Scientist: The target is a 4Fe-4S ferredoxin-type domain-containing protein from Bacillaceae: MNMEAAAGFLGNLLTYELDLERDFFRPPGTLDELEFLTACSRCGDCKESCPEGIISLFSISYGAKLVNTPFIDPNKNPCTLCNRCVDICPTGALNEEAPKKIGYAAIQKHICLTYKDVMCDYCVYACKTEGAIQLKNGKPVINEDVCNGCGQCVANCISEQKGVQILPLSSYNQSLR

The starting minibinder is: QKKKIKKIIIIIIIIILEKMHEKMMERVEEARRNKNKKERKEVRKETKIFRKIVKKAEKFIRELIRQ

The two are predicted to dock like this:
């Protein structure tokens, strides 16, 4: 076998400092990106199983690394954290031992009505994750460690330009931990 | 000289891992198609072992390249 011509998916993944940071969102219960890309069979069963219909698959236009792997956008369609995608995954690329953290919520202070002296608590009321968000002095405060980034707060924000946004985990560098 | 040896080692590891990955994906597809719960559990267990091997191999290869 010609070694230069035979560099396959794993060979490229293992020998390059590829961008394994997620500037997008994966379903809850996703392994770290190296393990996920290794394990995902690209079958699409997670997309078909999602009761909220929020899982999409990357097209080939995003490159061979990502094609047919699942992604979501909690800023457009919230996740209920129901575990169906984890339960259906044939390889365990989505699994219960992995964190359910999709991302984390951030308050957009220049948009959020509470920073314009309007009483508002829709995001706090909408949150189903105990301890992730609360009002302090009439302003929503996110506990980023507790928040799973499900997007319920975004969906229920009454401001047209949403005063809360879900951010991807790519803002953390694994080496800094 | 040492640089050539390091490249040969990396190539051998990748060839072995690529073959293992191919076999694993064939088993995954067969278990998925058959809808066999026992076979699915075995495949998930084997996949877990394999992805840990890949993670260790990535660390080892990265260290060899860094030298």
């Amino acid at each position: 076998m010609n070694m230069e011509a035979a560099a396959g998916f794993l060979g490229n993944l293992l020998t390059y400092e590829l961008d394994l940071e997620r500037d997008f969102f994966r379903p809850p219960g996703t392994l770290d990106e190296l393990e996920f890309l290794t394990a995902c069979s690209r079958c699409g069963d997670c997309k078909e199983s999602c009761p909220e219909g929020i899982i999409s698959l990357f097209s080939i236009s995003y490159g061979a690394k990502l094609v047919n792997t699942p992604f979501i956008d909690p800023n457009k369609n919230p996740c209920t954290l129901c575990n169906r995608c984890v339960d259906i995954c044939p390889t365990g690329a989505l699994n219960e031992e992995a964190p359910k953290k999709i991302g984390y919520a951030a308050i957009q202070k220049h948009i959020c009505l509470t920073y314009k002296d309007v009483m508002c608590d829709y995001c706090v009321y909408a949150c189903k994750t105990e301890g992730a968000i609360q009002l302090k002095n009439g302003k929503p405060v996110i506990n980023e460690d507790v928040c799973n980034g499900c997007g319920q707060c975004v969906a229920n924000c009454i401001s047209e330009q949403k005063g809360v946004q879900i951010l991807p985990l790519s803002s953390y560098n694994q080496s800094l931990r | 000289q040492k640089k050539k040896i390091k490249k040969i080692i990396i190539i051998i590891i990748i060839i072995i891992l690529e073959k293992m990955h191919e076999k694993m994906m064939e088993r995954v597809e067969e278990a998925r198609r058959n809808k066999n719960k026992k076979e699915r559990k075995e495949v998930r267990k084997e996949t877990k072992i394999f992805r840990k091997i890949v993670k260790k191999a990535e660390k080892f290869i990265r260290e060899l390249i860094r030298q």

Every structure and binding outcome here is computed, and none is measured.

Following M25Q, R40M and E58L, how does the binder compare with the starting design?

Colleague: It is predicted to bind worse, so the start remains the current lead. Binder R40 hydrogen-bonds to the target backbone at D87 and C89, whereas methionine only touches P90. Q25 trades target A39 for M1, and L58 trades L14 for L13 and Y16. The lost hydrogen bonds may matter, but the replacements cannot be separated.

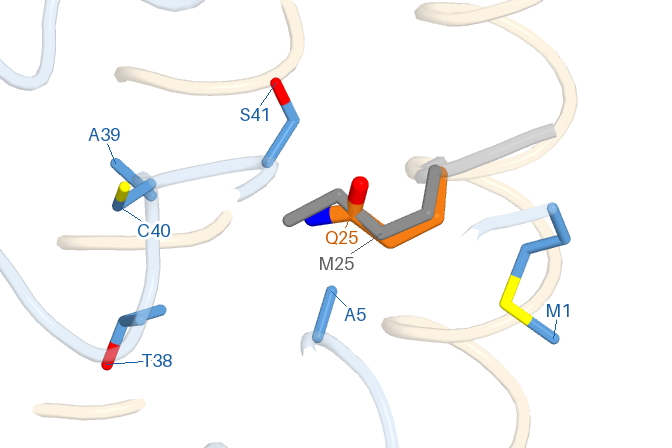
M25Q near target M1, A39 and S41, with the old side chain gray, the new one orange and target residues blue. Each close-up shows one of several predicted models, with close polar atoms joined by dashes; only those that persist from model to model count as bonds in the text.

Scientist: True or false: K7E, R40K and T47F change binding very little.

Colleague: False; predicted binding improves, and this design becomes the current lead. Binder K40 still donates hydrogen bonds to the target backbone, now at D87 and I88. F47 meets target A39 and T91 as threonine does, plausibly burying more surface with its ring. Position 7 stays off the interface.

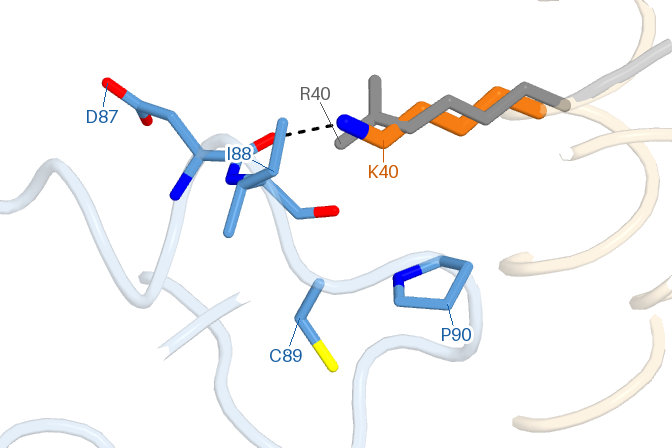
R40K beside target D87, I88 and C89.

Scientist: What is the expected outcome of I11T, H21R and E58H?

Colleague: Likely comparable, so the current lead stays. Binder R21 preserves histidine's hydrogen bond to the target's T38 backbone and reaches F9 and L10. H58 adds target L14 alongside L34, while position 11 has no lasting contact either way. The added contacts bring no clear net gain.

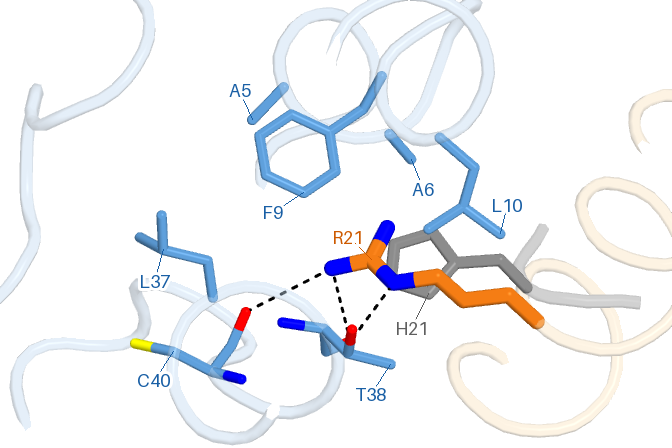
H21R near target F9, L10 and T38.

Scientist: Do E26I, F47L and R51E hurt or help?

Colleague: They hurt predicted binding badly, and the binder sits differently. Binder R51 forms a salt bridge with target E35; glutamate there would face a like charge, and ends up by target I60 instead. L47 loses the ring's contacts with target A39 and T91, and position 26 engages nothing. Charge reversal is a likely contributor.

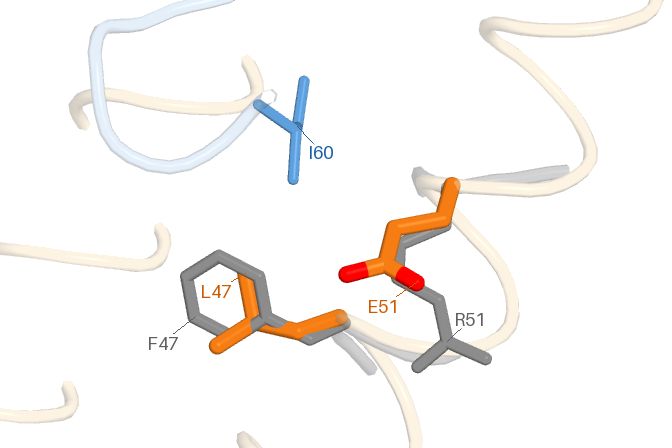
R51E and F47L in superimposed designs, with target I60.

Scientist: Would a design with E26T, V28L and R32D bind better or worse?

Colleague: Far worse, by prediction, with no reliable placement on the target. In the current lead, binder R32 pairs with target D45 and lies along C43 and P90. Aspartate is shorter and would repel D45. Leucine might also crowd target P90 and T91, where binder V28 rests.

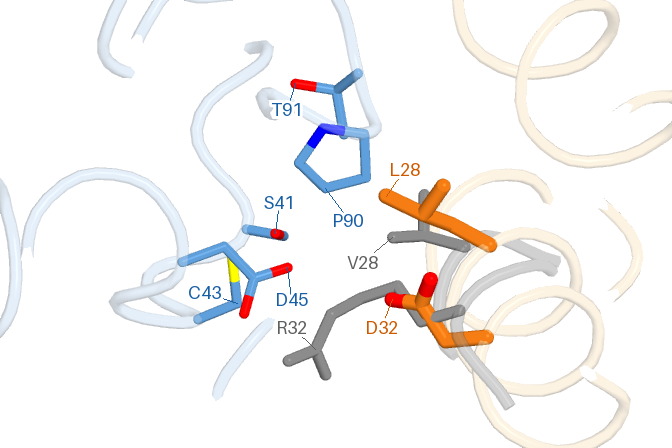
R32D and V28L overlaid near target C43, D45, P90 and T91.

Scientist: How does the binder compare after K40R, F47T and E58Q?

Colleague: It is predicted to bind worse. Binder R40 hydrogen-bonds to the target backbone at D87 but not I88, T47 offers target A39 and T91 a smaller side chain, and Q58 adds Y16. Positions 40 and 47 revert to their starting residues, which suggests that K40, F47 or both are useful, though Q58 clouds the comparison.

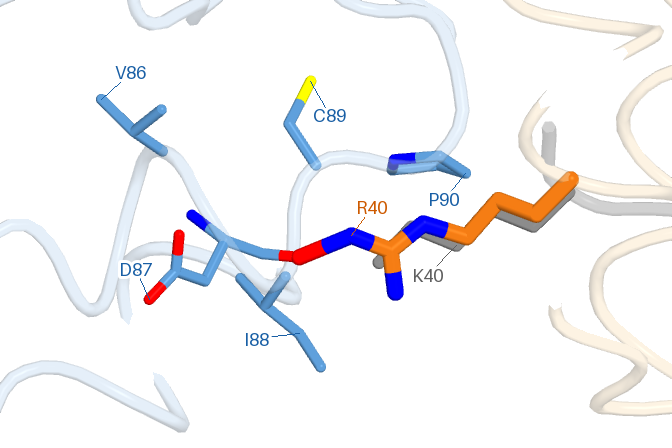
K40R beside target D87, I88 and P90.

Scientist: True or false: E18V, R32L and E58I make little difference.

Colleague: False; predicted binding deteriorates sharply, and the binder's position becomes uncertain. In the current lead, binder E18 touches target L10, E58 touches L34, and R32 pairs with D45. All become hydrophobic, and leucine cannot supply that salt bridge, which may explain part of the drop.

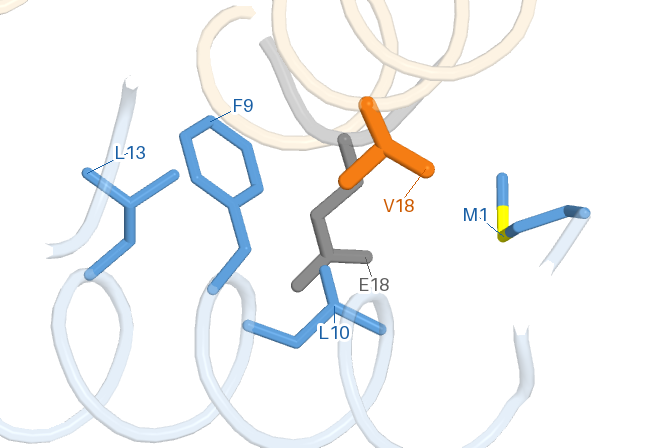
E18V near target F9, L10 and L13.

Scientist: What should we expect from R44M, F47I and V54A?

Colleague: Binding is likely much impaired, with no dependable docking. Binder R44 hydrogen-bonds to the target backbone at V86 and C89, a role methionine cannot fill. I47 and A54 also shrink side chains that cover target A39, T91 and T38, so polar and nonpolar losses may combine.

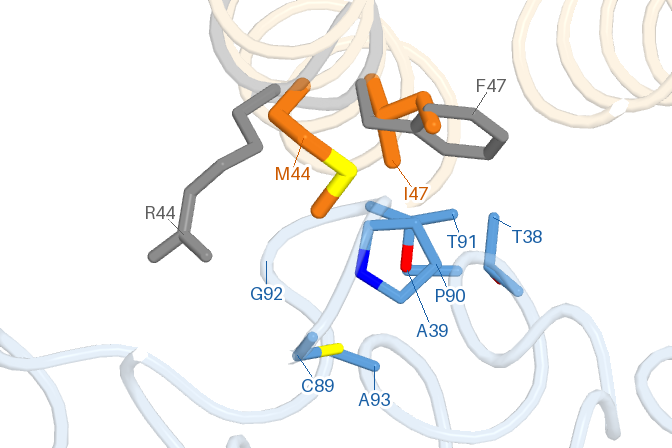
R44M and F47I overlaid near target A39, C89 and T91.

Scientist: Do V28A, K41R and E58H help or hurt?

Colleague: They help predicted binding, and all three carry into the new current lead. Binder H58 spans target L14 and L34, a greasy patch that may suit a ring better than a carboxylate. A28 only grazes target T91, and position 41 stays clear, while binder M25 gains target A39 and V54 gains L10. H58 also appears in an earlier design with no clear gain, so it cannot take sole credit.

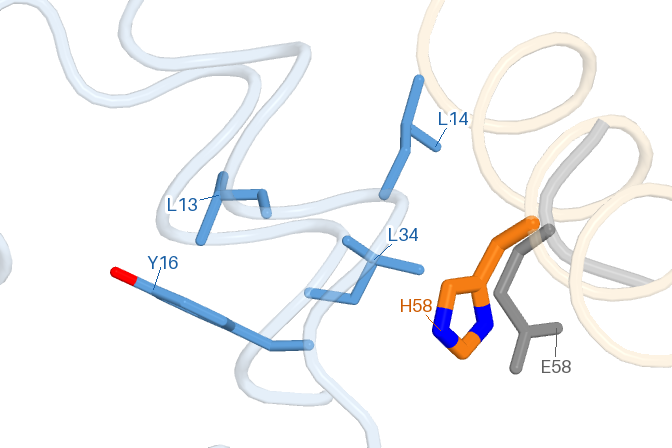
E58H beside target L14 and L34.

Scientist: Would a design with E18M, R51H and R62L bind more or less tightly than the current lead?

Colleague: Much less tightly, the predictions say. Binder E18 now accepts hydrogen bonds from the target backbone at G8, L10 and G11, while methionine merely leans on L10. H51 loses the salt bridge to target E35. L62 loses the bridge to target E17 and the hydrogen bond to T15, just brushing Y16. Each removes a polar anchor.

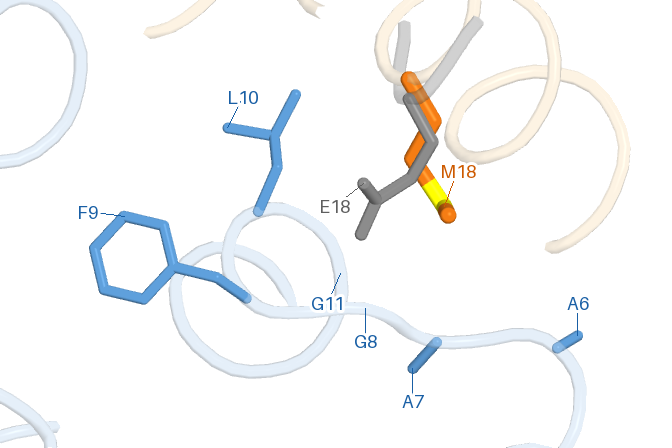
E18M beside target G8, L10 and G11.

Scientist: Following E18N, K40L and F50Y, how does the binder compare?

Colleague: It is expected to bind far worse, and no convincing arrangement emerges. Binder N18 is shorter than glutamate and uncharged, so it may miss the target backbone around G8. L40's side chain cannot hydrogen-bond to target D87 or I88, and Y50 adds a hydroxyl where phenylalanine covers target L10 and T38.

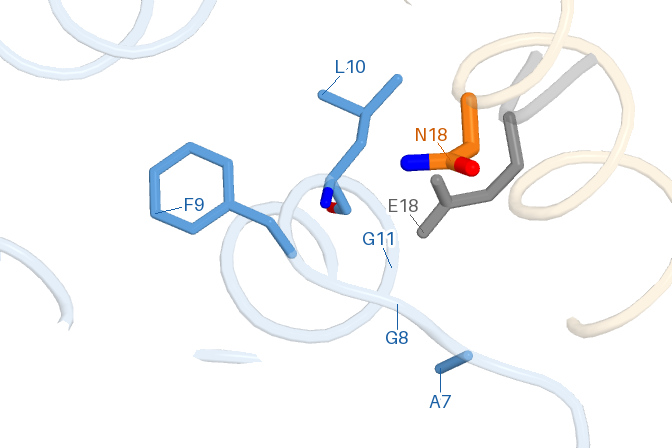
E18N overlaid near target G8, L10 and G11.

Scientist: True or false: H21A, F47W and F50P barely alter binding.

Colleague: False; predicted binding falls steeply, leaving the docking unresolved. Binder A21 cannot reproduce histidine's hydrogen bond to target T38, and W47 may be too bulky against target A39 and T91. Proline removes binder F50's ring and probably distorts the second helix, so tryptophan cannot be judged alone.

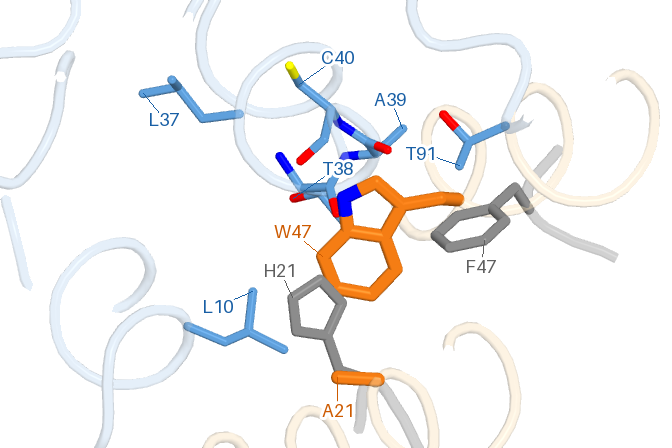
F47W and H21A overlaid near target T38, A39 and T91.

Scientist: What is the expected result of I8K, H21R and M24S?

Colleague: Likely comparable, and the current lead is kept. Binder positions 8 and 24 stay away from the target. R21 retains target L10 and the T38 hydrogen bond, adding F9 and a bond to the L37 backbone, while binder V54 loses L10. Arginine again looks tolerated, perhaps because it preserves histidine's role.

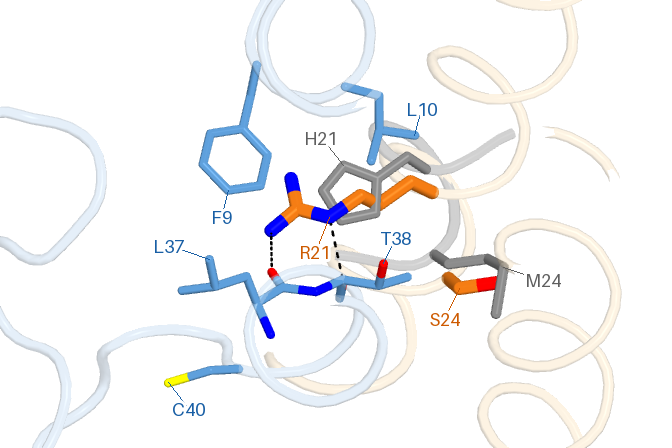
H21R near target F9, L10, L37 and T38.

Scientist: Do R32Q, K55E and A57E hurt or help?

Colleague: They hurt predicted binding greatly, and the binder shifts so that none of them holds the target. Neutral Q32 gives up the salt bridge to target D45. E55 puts a negative charge where lysine pairs with target D32 and E35, and E57 replaces an alanine skimming target L14. Poorer charge matching is a plausible cause.

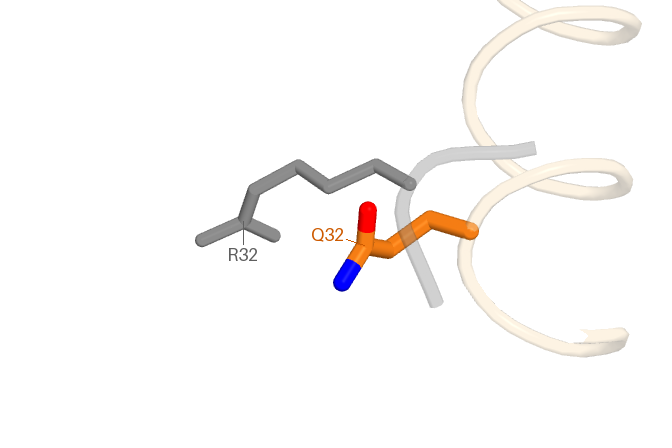
R32Q in superimposed designs, with no target residue close enough to draw.

Scientist: Would a design with I15L, M25F and A28E bind better or worse?

Colleague: It is predicted to be far worse, and it docks differently. Binder L15, previously an isoleucine outside the interface, now meets target L14, E17 and L18. F25 loses methionine's contacts with target A39 and S41, and E28 leaves T91. Larger side chains may not fit there, though the contacts do not show what drives the move.

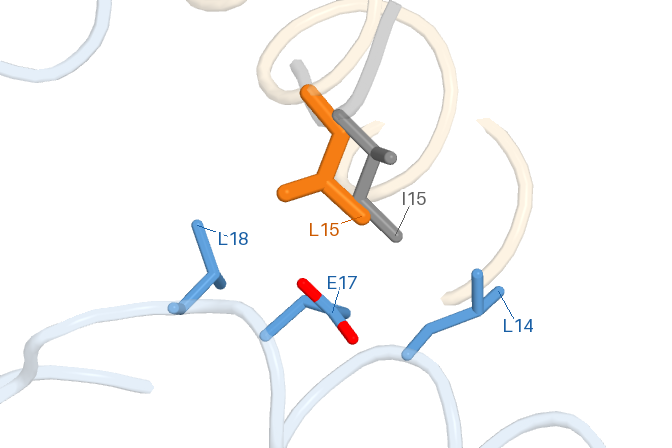
I15L in superimposed designs, near target L14, E17 and L18.

Scientist: Which design is best overall?

Colleague: The one carrying K7E, V28A, R40K, K41R, T47F and E58H. It is predicted to bind far better than the start, with a confidently modelled interface: QKKKIKEIIIIIIIIILEKMHEKMMERAEEARRNKNKKEKREVRKEFKIFRKIVKKAHKFIRELIRQ

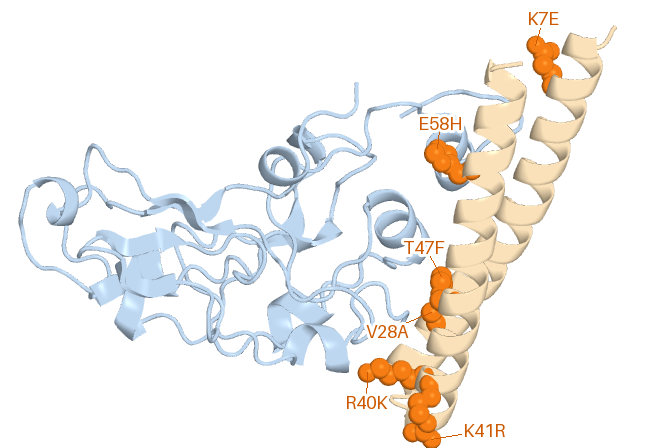
The final complex, with the target pale blue, the binder pale orange and side chains that differ from the start as orange spheres.

Scientist: What does this target want from a binder?

Colleague: The predictions favor positive side chains facing its acidic residues: binder R32 with target D45, K48 with E97, R51 with E35, K55 with D32 and E35, and R62 with E17.

They also favor partners for its exposed backbone: binder E18 at target G8, L10 and G11, histidine or arginine at binder 21 for target T38, and binder K40 and R44 along target V86 to C89.

For close packing, they favor binder M25 and F47 around target A39, F50 and V54 over L10 and T38, and H58 and I61 near L14, with a small residue at binder 28.

They disfavor neutralizing or reversing the salt-bridging charges, replacing backbone-binding side chains with hydrophobic ones, adding bulk at binder 28, and putting proline within a helix. Because replacements come in groups, each individual preference remains an inference.